Editing a minibinder against an HTH cro/C1-type domain-containing protein

The starting design is a 93-residue minibinder that rests against its target, an HTH cro/C1-type domain-containing protein, mainly through one strand and one helix. All the structures and binding outcomes described here are computational estimates, and none has been measured.

Target sequence: MKGIQCKLARVALDWGVLDLANAAKVSTQTITRLERGEELRDATLLKIKSVLEDAGIEFIPENGGGVGVRFARATEHEK

Starting design: PSPRERRRAMERLLRLIREAVRQVEALAEVSGRPASLDIRVIRSKEGEPILSLRARFGDYRLYLFAALSEPLRAARIAEGFVARLRAEVARHR

This is the structural model for those sequences.
Amino acid sequence: MKGIQCKLARVALDWGVLDLANAAKVSTQTITRLERGEELRDATLLKIKSVLEDAGIEFIPENGGGVGVRFARATEHEK
Amino acid sequence: PSPRERRRAMERLLRLIREAVRQVEALAEVSGRPASLDIRVIRSKEGEPILSLRARFGDYRLYLFAALSEPLRAARIAEGFVARLRAEVARHR
């Protein structure tokens, strides 16, 4: 997960940096550092990514030049 | 455009993305059917970042490509994308 994906994900959820930091149990500085492009430990990235996935974000893998996120709503089934 | 104008245009663009997400959510709610929004940053041949939005709702598809190097133009393009989503939501109310 890259910093731009993290920012796109939380914007899609209408979360501020504090909302994500609280949900992932990390500092707000950790989130802002990630979004600025700093490298974080893999364990910290996993915590942030898992929280975003649990909230309904699907991370789109890089395929020939783009990274992104998918926001989806289903009325009957959510995974 | 000045650095300040570019920052304001980027902030507006992010708000428009959030609004697009709200319209996709509303579309699912009013129709009772699934809807989604893909939000990507892709690269042009010259390596310039391009915002790519794809809204999907049954057979309905709406695409946006907007160069992030020109954030005022990108915001105007995103306004049109959001306006079309709003119109689609209205058709299902």

The binder's first strand pairs with a strand of the target: its Ala35, Leu37, Ile39 and Val41 make backbone hydrogen bonds with the target's Arg73, Phe71, Val69 and Val67, respectively. Alongside, the binder's first helix runs from the target's Val11, Ala12 and Asp14 across to Phe71 and Arg73. Each variant edits the best binder so far, the incumbent, and replaces it only if predicted to bind better.

If we change Glu25 to Tyr, what we see is looser predicted binding. In the incumbent, this helix glutamate lies against the target's Phe71 and forms a salt bridge with its Arg73. The variant cannot be placed on the target with confidence, so its contacts are unknown, but a bulky, neutral ring is probably a poor substitute for that negative charge.

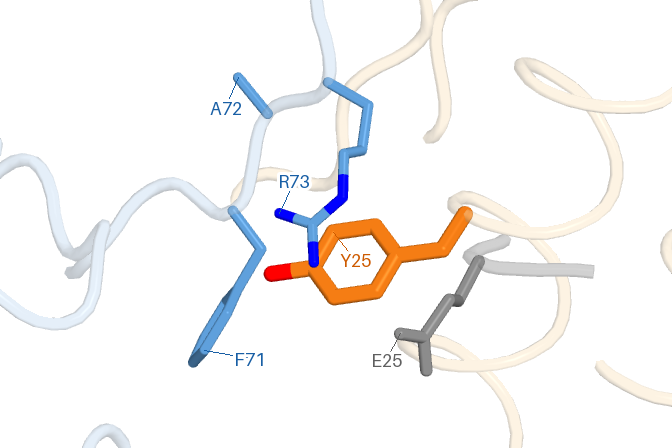
Glu25 to Tyr, with the old side chain in gray, the new one in orange, and the target's Phe71, Ala72 and Arg73 in blue. Here and below, any dashes link polar atoms that lie close in one sampled model; the text counts only contacts that most of the models share.

Following the edit of Asp38 to Tyr, predicted binding to the target is reduced. This aspartate on the pairing strand touches the target's Ile60 and makes a salt bridge with its Arg70. No reliable arrangement emerges for the variant, and the likely cost is again an arginine deprived of its acidic partner.

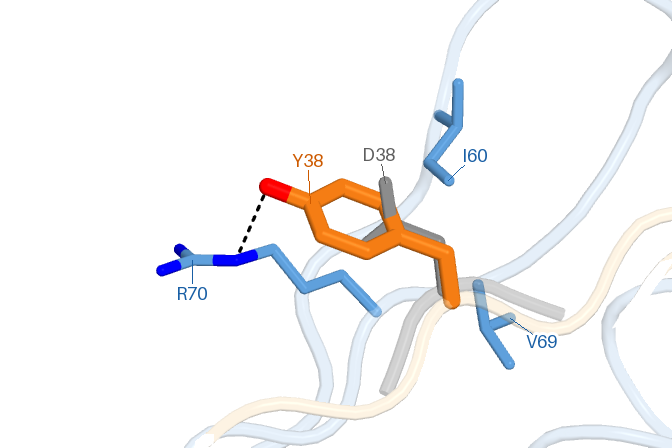
Asp38 to Tyr beside the target's Ile60, Val69 and Arg70.

With Arg33 changed to Glu, the binder is expected to bind much as before. The arginine sits in a loop and only grazes the target's Thr75, while the glutamate makes no lasting contact. Charge seems to matter little at this fringe, and the incumbent stays.

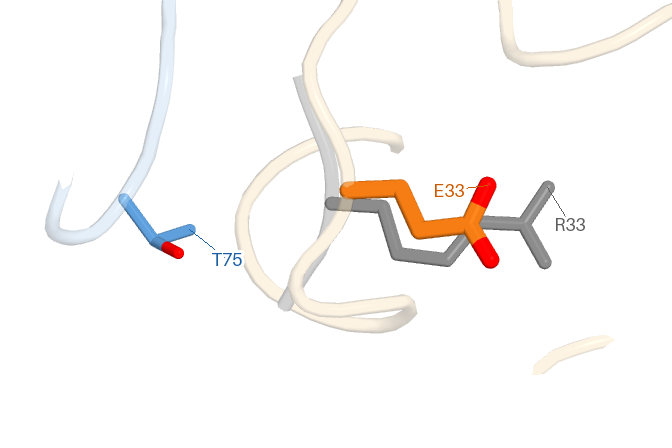
Arg33 to Glu near the target's Thr75.

If we change Val21 to Ile, the prediction is looser binding. The valine reaches from the helix to the target's Ala12 and Phe71. Isoleucine is also hydrophobic and only one carbon larger, yet the variant's placement becomes uncertain, which suggests there is little room to spare.

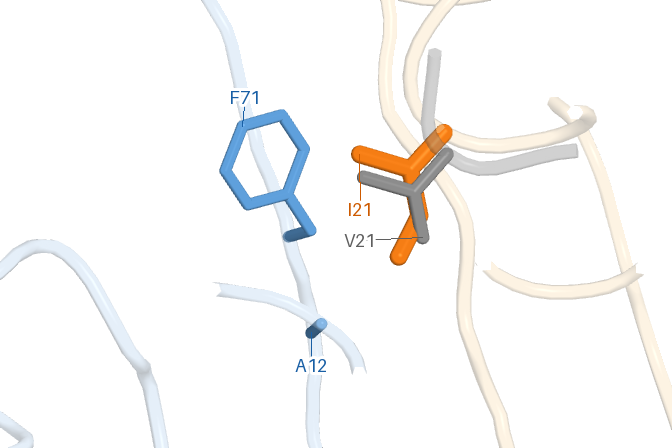
Val21 to Ile with the target's Ala12 and Phe71.

Following the edit of Leu37 to Tyr, computed binding is greatly reduced. Leu37 lies in the pairing strand, its backbone hydrogen-bonded to the target's Phe71. Tyrosine could in principle make the same bond, but the variant finds no dependable fit. Its larger side chain may disturb the packing that holds the strand in position.

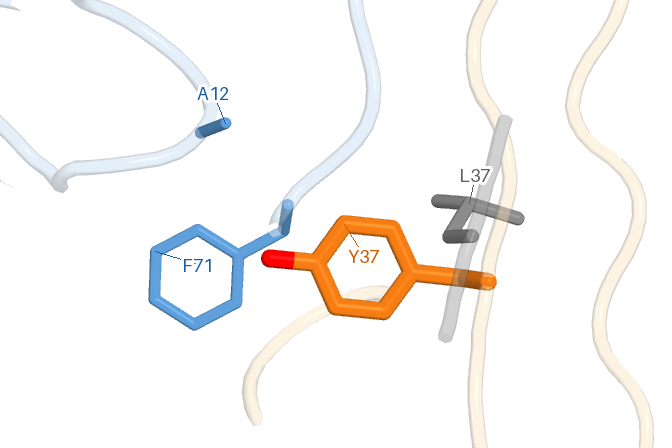
Leu37 to Tyr with the target's Ala12 and Phe71.

With Arg18 changed to Trp, the binder is predicted to bind more avidly. The helix arginine touches the target's Val11 and forms a salt bridge with its Asp14, whereas tryptophan simply lies against Asp14. The binder's Arg22 loses its bridge to that aspartate too, but its Ile17 gains contact with the target's Val11, and its Val41 with the target's Leu8. Closer hydrophobic packing nearby may outweigh the lost charge pairs. This variant becomes the incumbent.

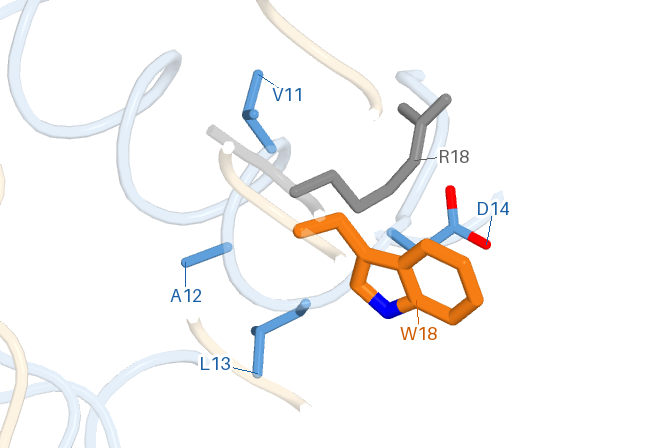
Arg18 to Trp beside the target's Val11, Ala12, Leu13 and Asp14.

If we change Ser36 to Glu, we see far looser binding in the prediction. This small strand residue fits against the target's Arg70 and Ala72. An acid beside an arginine sounds attractive, but the variant has no trustworthy placement, perhaps because glutamate is too long for the space.

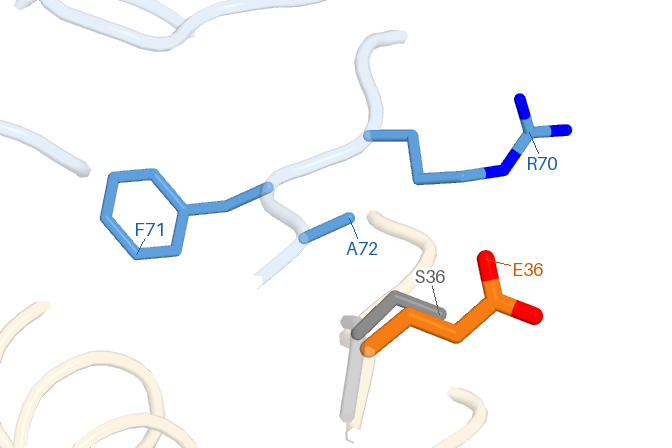
Ser36 to Glu with the target's Arg70, Phe71 and Ala72.

Following the edit of Val21 to Tyr, modelled binding falls sharply. Valine's fit against the target's Ala12 and Phe71 gives way to an uncertain complex. Crowding would explain both edits here, since the slightly larger isoleucine hurts and the much larger tyrosine hurts badly.

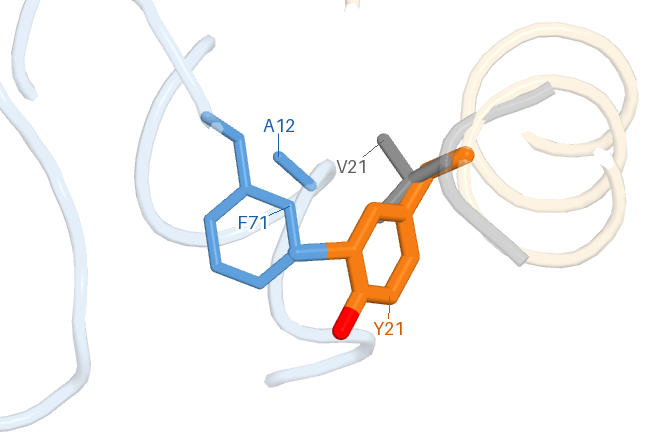
Val21 to Tyr with the target's Ala12 and Phe71.

With Glu25 changed to Lys, the binder is expected to bind less avidly. Lysine still lies against the target's Phe71 and Arg73, but puts a positive charge where the salt bridge used to be. The binder's Val41 also loses touch with the target's Leu8. Together with the tyrosine variant, this suggests that position 25 needs its negative charge as well as its packing.

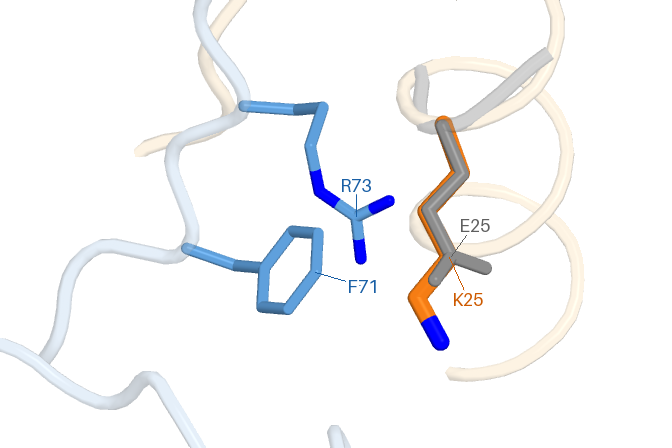
Glu25 to Lys beside the target's Phe71 and Arg73.

If we change Val41 to Leu, the computed result is much looser binding. In the incumbent, this strand valine nestles against the target's Ile4 and Leu8 while its backbone bonds to the target's Val67. The variant cannot be positioned reliably. Leucine reaches farther and lacks the branch next to the backbone that suits valine to strands, and either difference could matter.

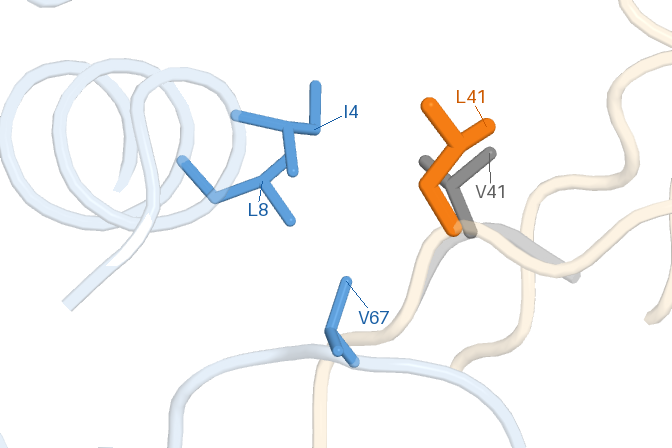
Val41 to Leu, overlaid on the earlier design's pose, with the target's Ile4, Leu8 and Val67.

Following the edit of Leu14 to Gln, predicted binding is enhanced. Both side chains reach from the helix to the target's Val11, so the contacts do not explain the gain. Glutamine may just be more comfortable at a partly exposed edge. The new incumbent carries Gln14 along with Trp18.

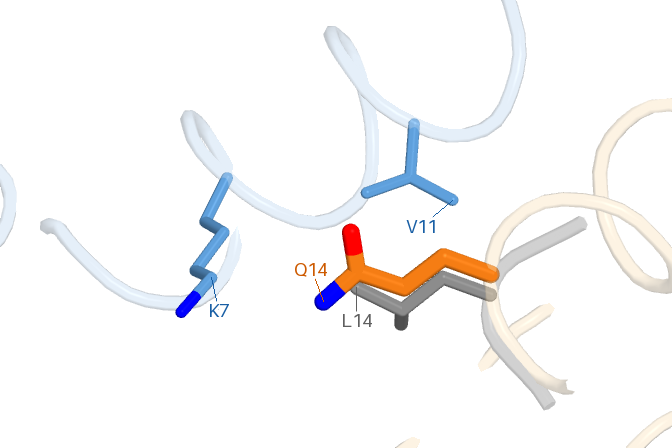
Leu14 to Gln near the target's Lys7 and Val11.

With Arg33 changed to Glu on this newer incumbent, the binder is predicted to hold the target about as well as before. This time both side chains just brush the target's Thr75. The loop position again seems indifferent to charge, and the edit is not kept.

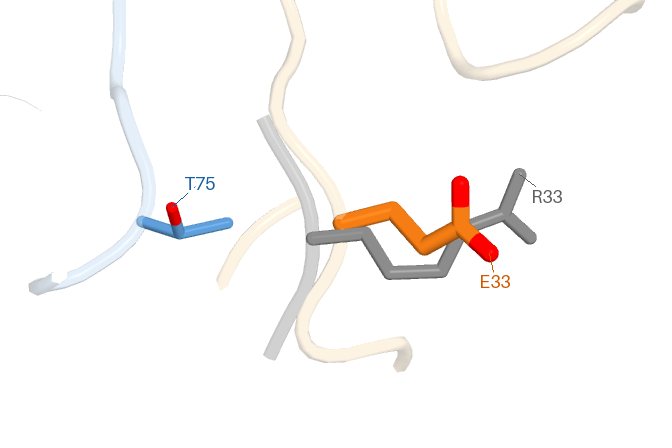
Arg33 to Glu with the target's Thr75.

If we retry Leu37 to Tyr, what we see is far looser predicted binding. Leucine's backbone pairs with the target's Phe71, while the tyrosine variant again has no clear seat. The edits gained on the helix apparently do nothing to make this strand position more tolerant.

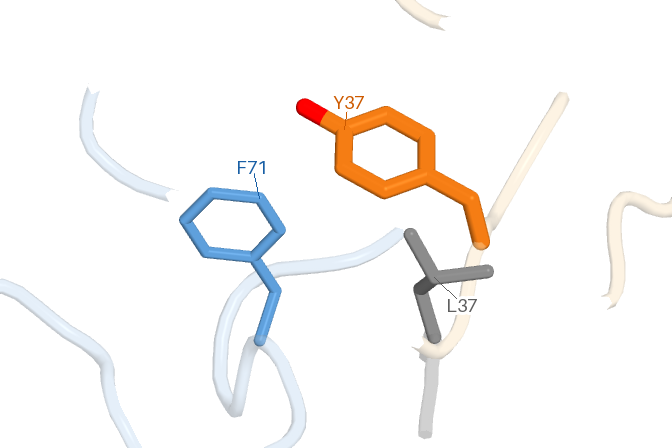
Leu37 to Tyr beside the target's Phe71.

Following the edit of Val41 to Gly, computed binding drops steeply. Glycine has no side chain to offer the target's Ile4 and Leu8, and its flexibility may loosen the backbone pairing with the target's Val67, though the complex is too uncertain to show it. With leucine also faring badly, the site appears to call for valine's particular size and shape.

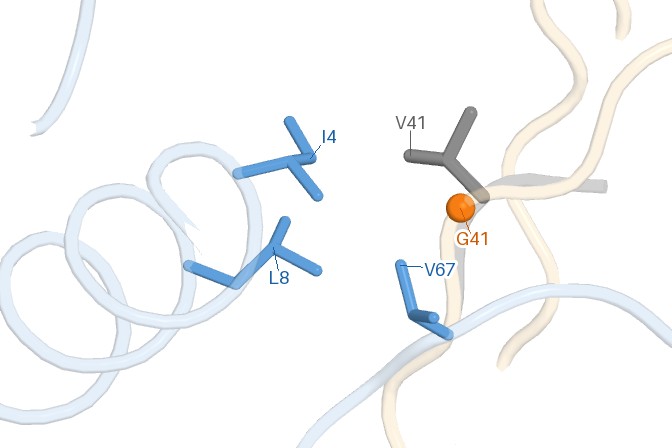
Val41 to Gly, overlaid on the earlier design's pose, with the target's Ile4, Leu8 and Val67.

With Ala35 changed to Tyr, the binder is expected to bind far less avidly. Alanine begins the pairing strand with a backbone hydrogen bond to the target's Arg73. Tyrosine loses that bond and leans on the target's Ala72 instead, suggesting that the large ring pushes this end of the strand out of line.

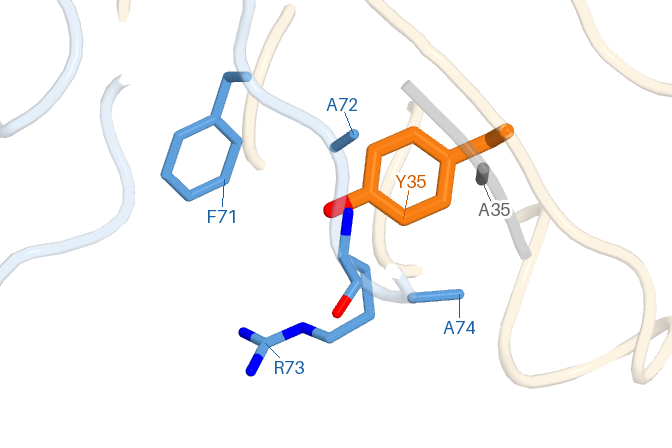
Ala35 to Tyr with the target's Phe71, Ala72, Arg73 and Ala74.

If we change Asp38 to Ile, modelled binding loosens. Isoleucine keeps the contacts with the target's Ile60 and Arg70 but cannot form the salt bridge. The binder's Arg40 also loses its contact with Ile60 and is no longer close to the like-charged Arg70, a possible relief that does not rescue the variant. Both neutral replacements at position 38 fall short, which points to the value of the acid.

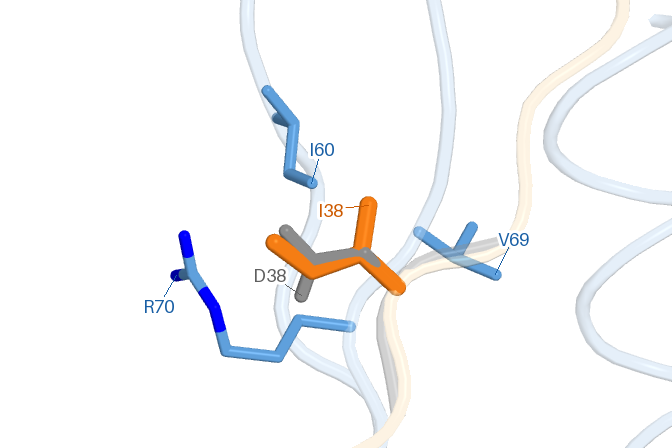
Asp38 to Ile beside the target's Ile60, Val69 and Arg70.

Following the edit of Trp18 back to Arg, predicted binding is reduced. Tryptophan now rests on the target's Leu13 and Asp14. Arginine gives up Leu13, touches the target's Val11 and restores the salt bridge with Asp14. The comparison has favored tryptophan in both directions, so a broad ring seems to suit this surface better than a charge pair does.

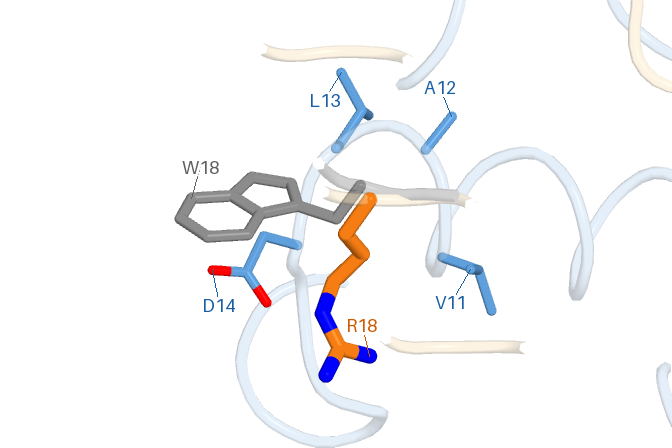
Trp18 to Arg beside the target's Val11, Ala12, Leu13 and Asp14.

With Glu29 changed to Asp, the binder is predicted to bind more avidly. The helix glutamate has no consistent contact with the target, but aspartate forms a salt bridge with the target's Arg73, joining the binder's Glu25. The charge is unchanged, so the shorter, less flexible side chain probably holds it in a better place. This variant becomes the incumbent.

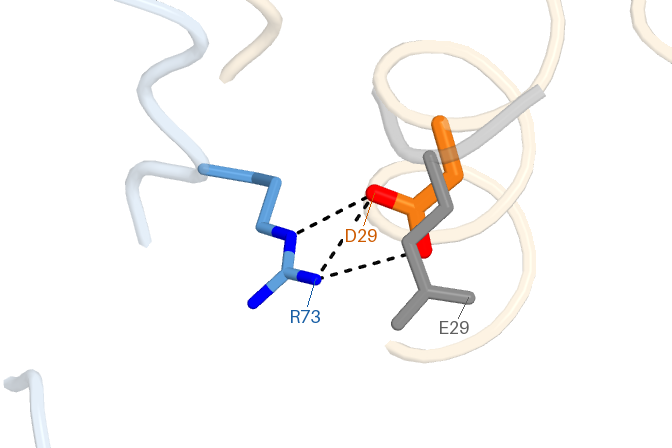
Glu29 to Asp with the target's Arg73.

If we change Arg40 to His, the prediction is looser binding. Both strand residues lie against the target's Ile60, Val67 and Gly68. Histidine avoids the like charge near the target's Arg70, but merely touches its Gly66, where arginine makes a hydrogen bond to the backbone. That bond may be worth more than the repulsion costs, and Arg40 stays.

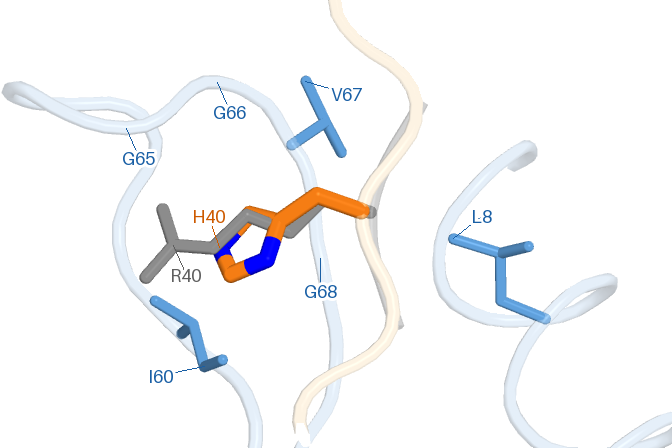
Arg40 to His with target residues including Ile60, Gly66, Val67 and Gly68.

The best design overall combines Leu14 to Gln, Arg18 to Trp and Glu29 to Asp, all on the first helix. Its interface is modelled with confidence, and it is predicted to bind far better than the starting design.

Final design: PSPRERRRAMERLQRLIWEAVRQVEALADVSGRPASLDIRVIRSKEGEPILSLRARFGDYRLYLFAALSEPLRAARIAEGFVARLRAEVARHR

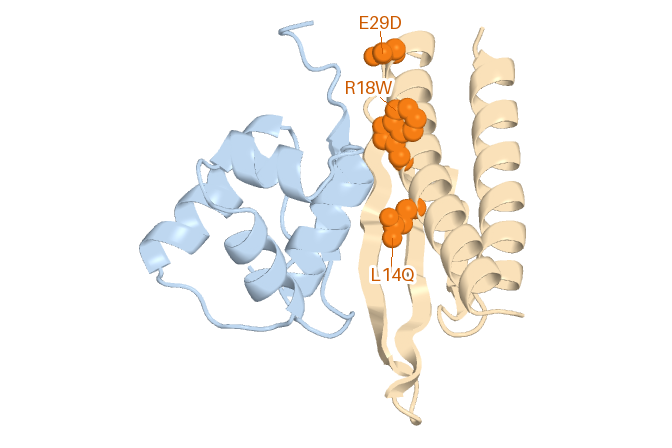
The whole final complex, with the target in pale blue, the binder in pale orange, and side chains that differ from the start as orange spheres.

Against this target, the predictions favor a binder strand that pairs through the backbone at positions 35, 37, 39 and 41, with alanine, leucine, isoleucine and valine there, although Ile39 was never varied. They favor a close fit from compact side chains: the binder's Val41 against the target's Ile4 and Leu8, Val21 against the target's Ala12 and Phe71, and Ser36 beside the target's Arg70 and Ala72.

They also favor well-placed acids, with the binder's Asp38 facing the target's Arg70 and its Glu25 and Asp29 facing the target's Arg73. Binder position 40 does better with an arginine that reaches the target's backbone, position 18 with tryptophan even at the cost of a salt bridge, and position 14 with glutamine, for reasons that remain unclear. The edits to avoid, by these predictions, are added bulk at 21, 35, 36 or 37, a larger or smaller residue at 41, and loss of the negative charge at 25 or 38.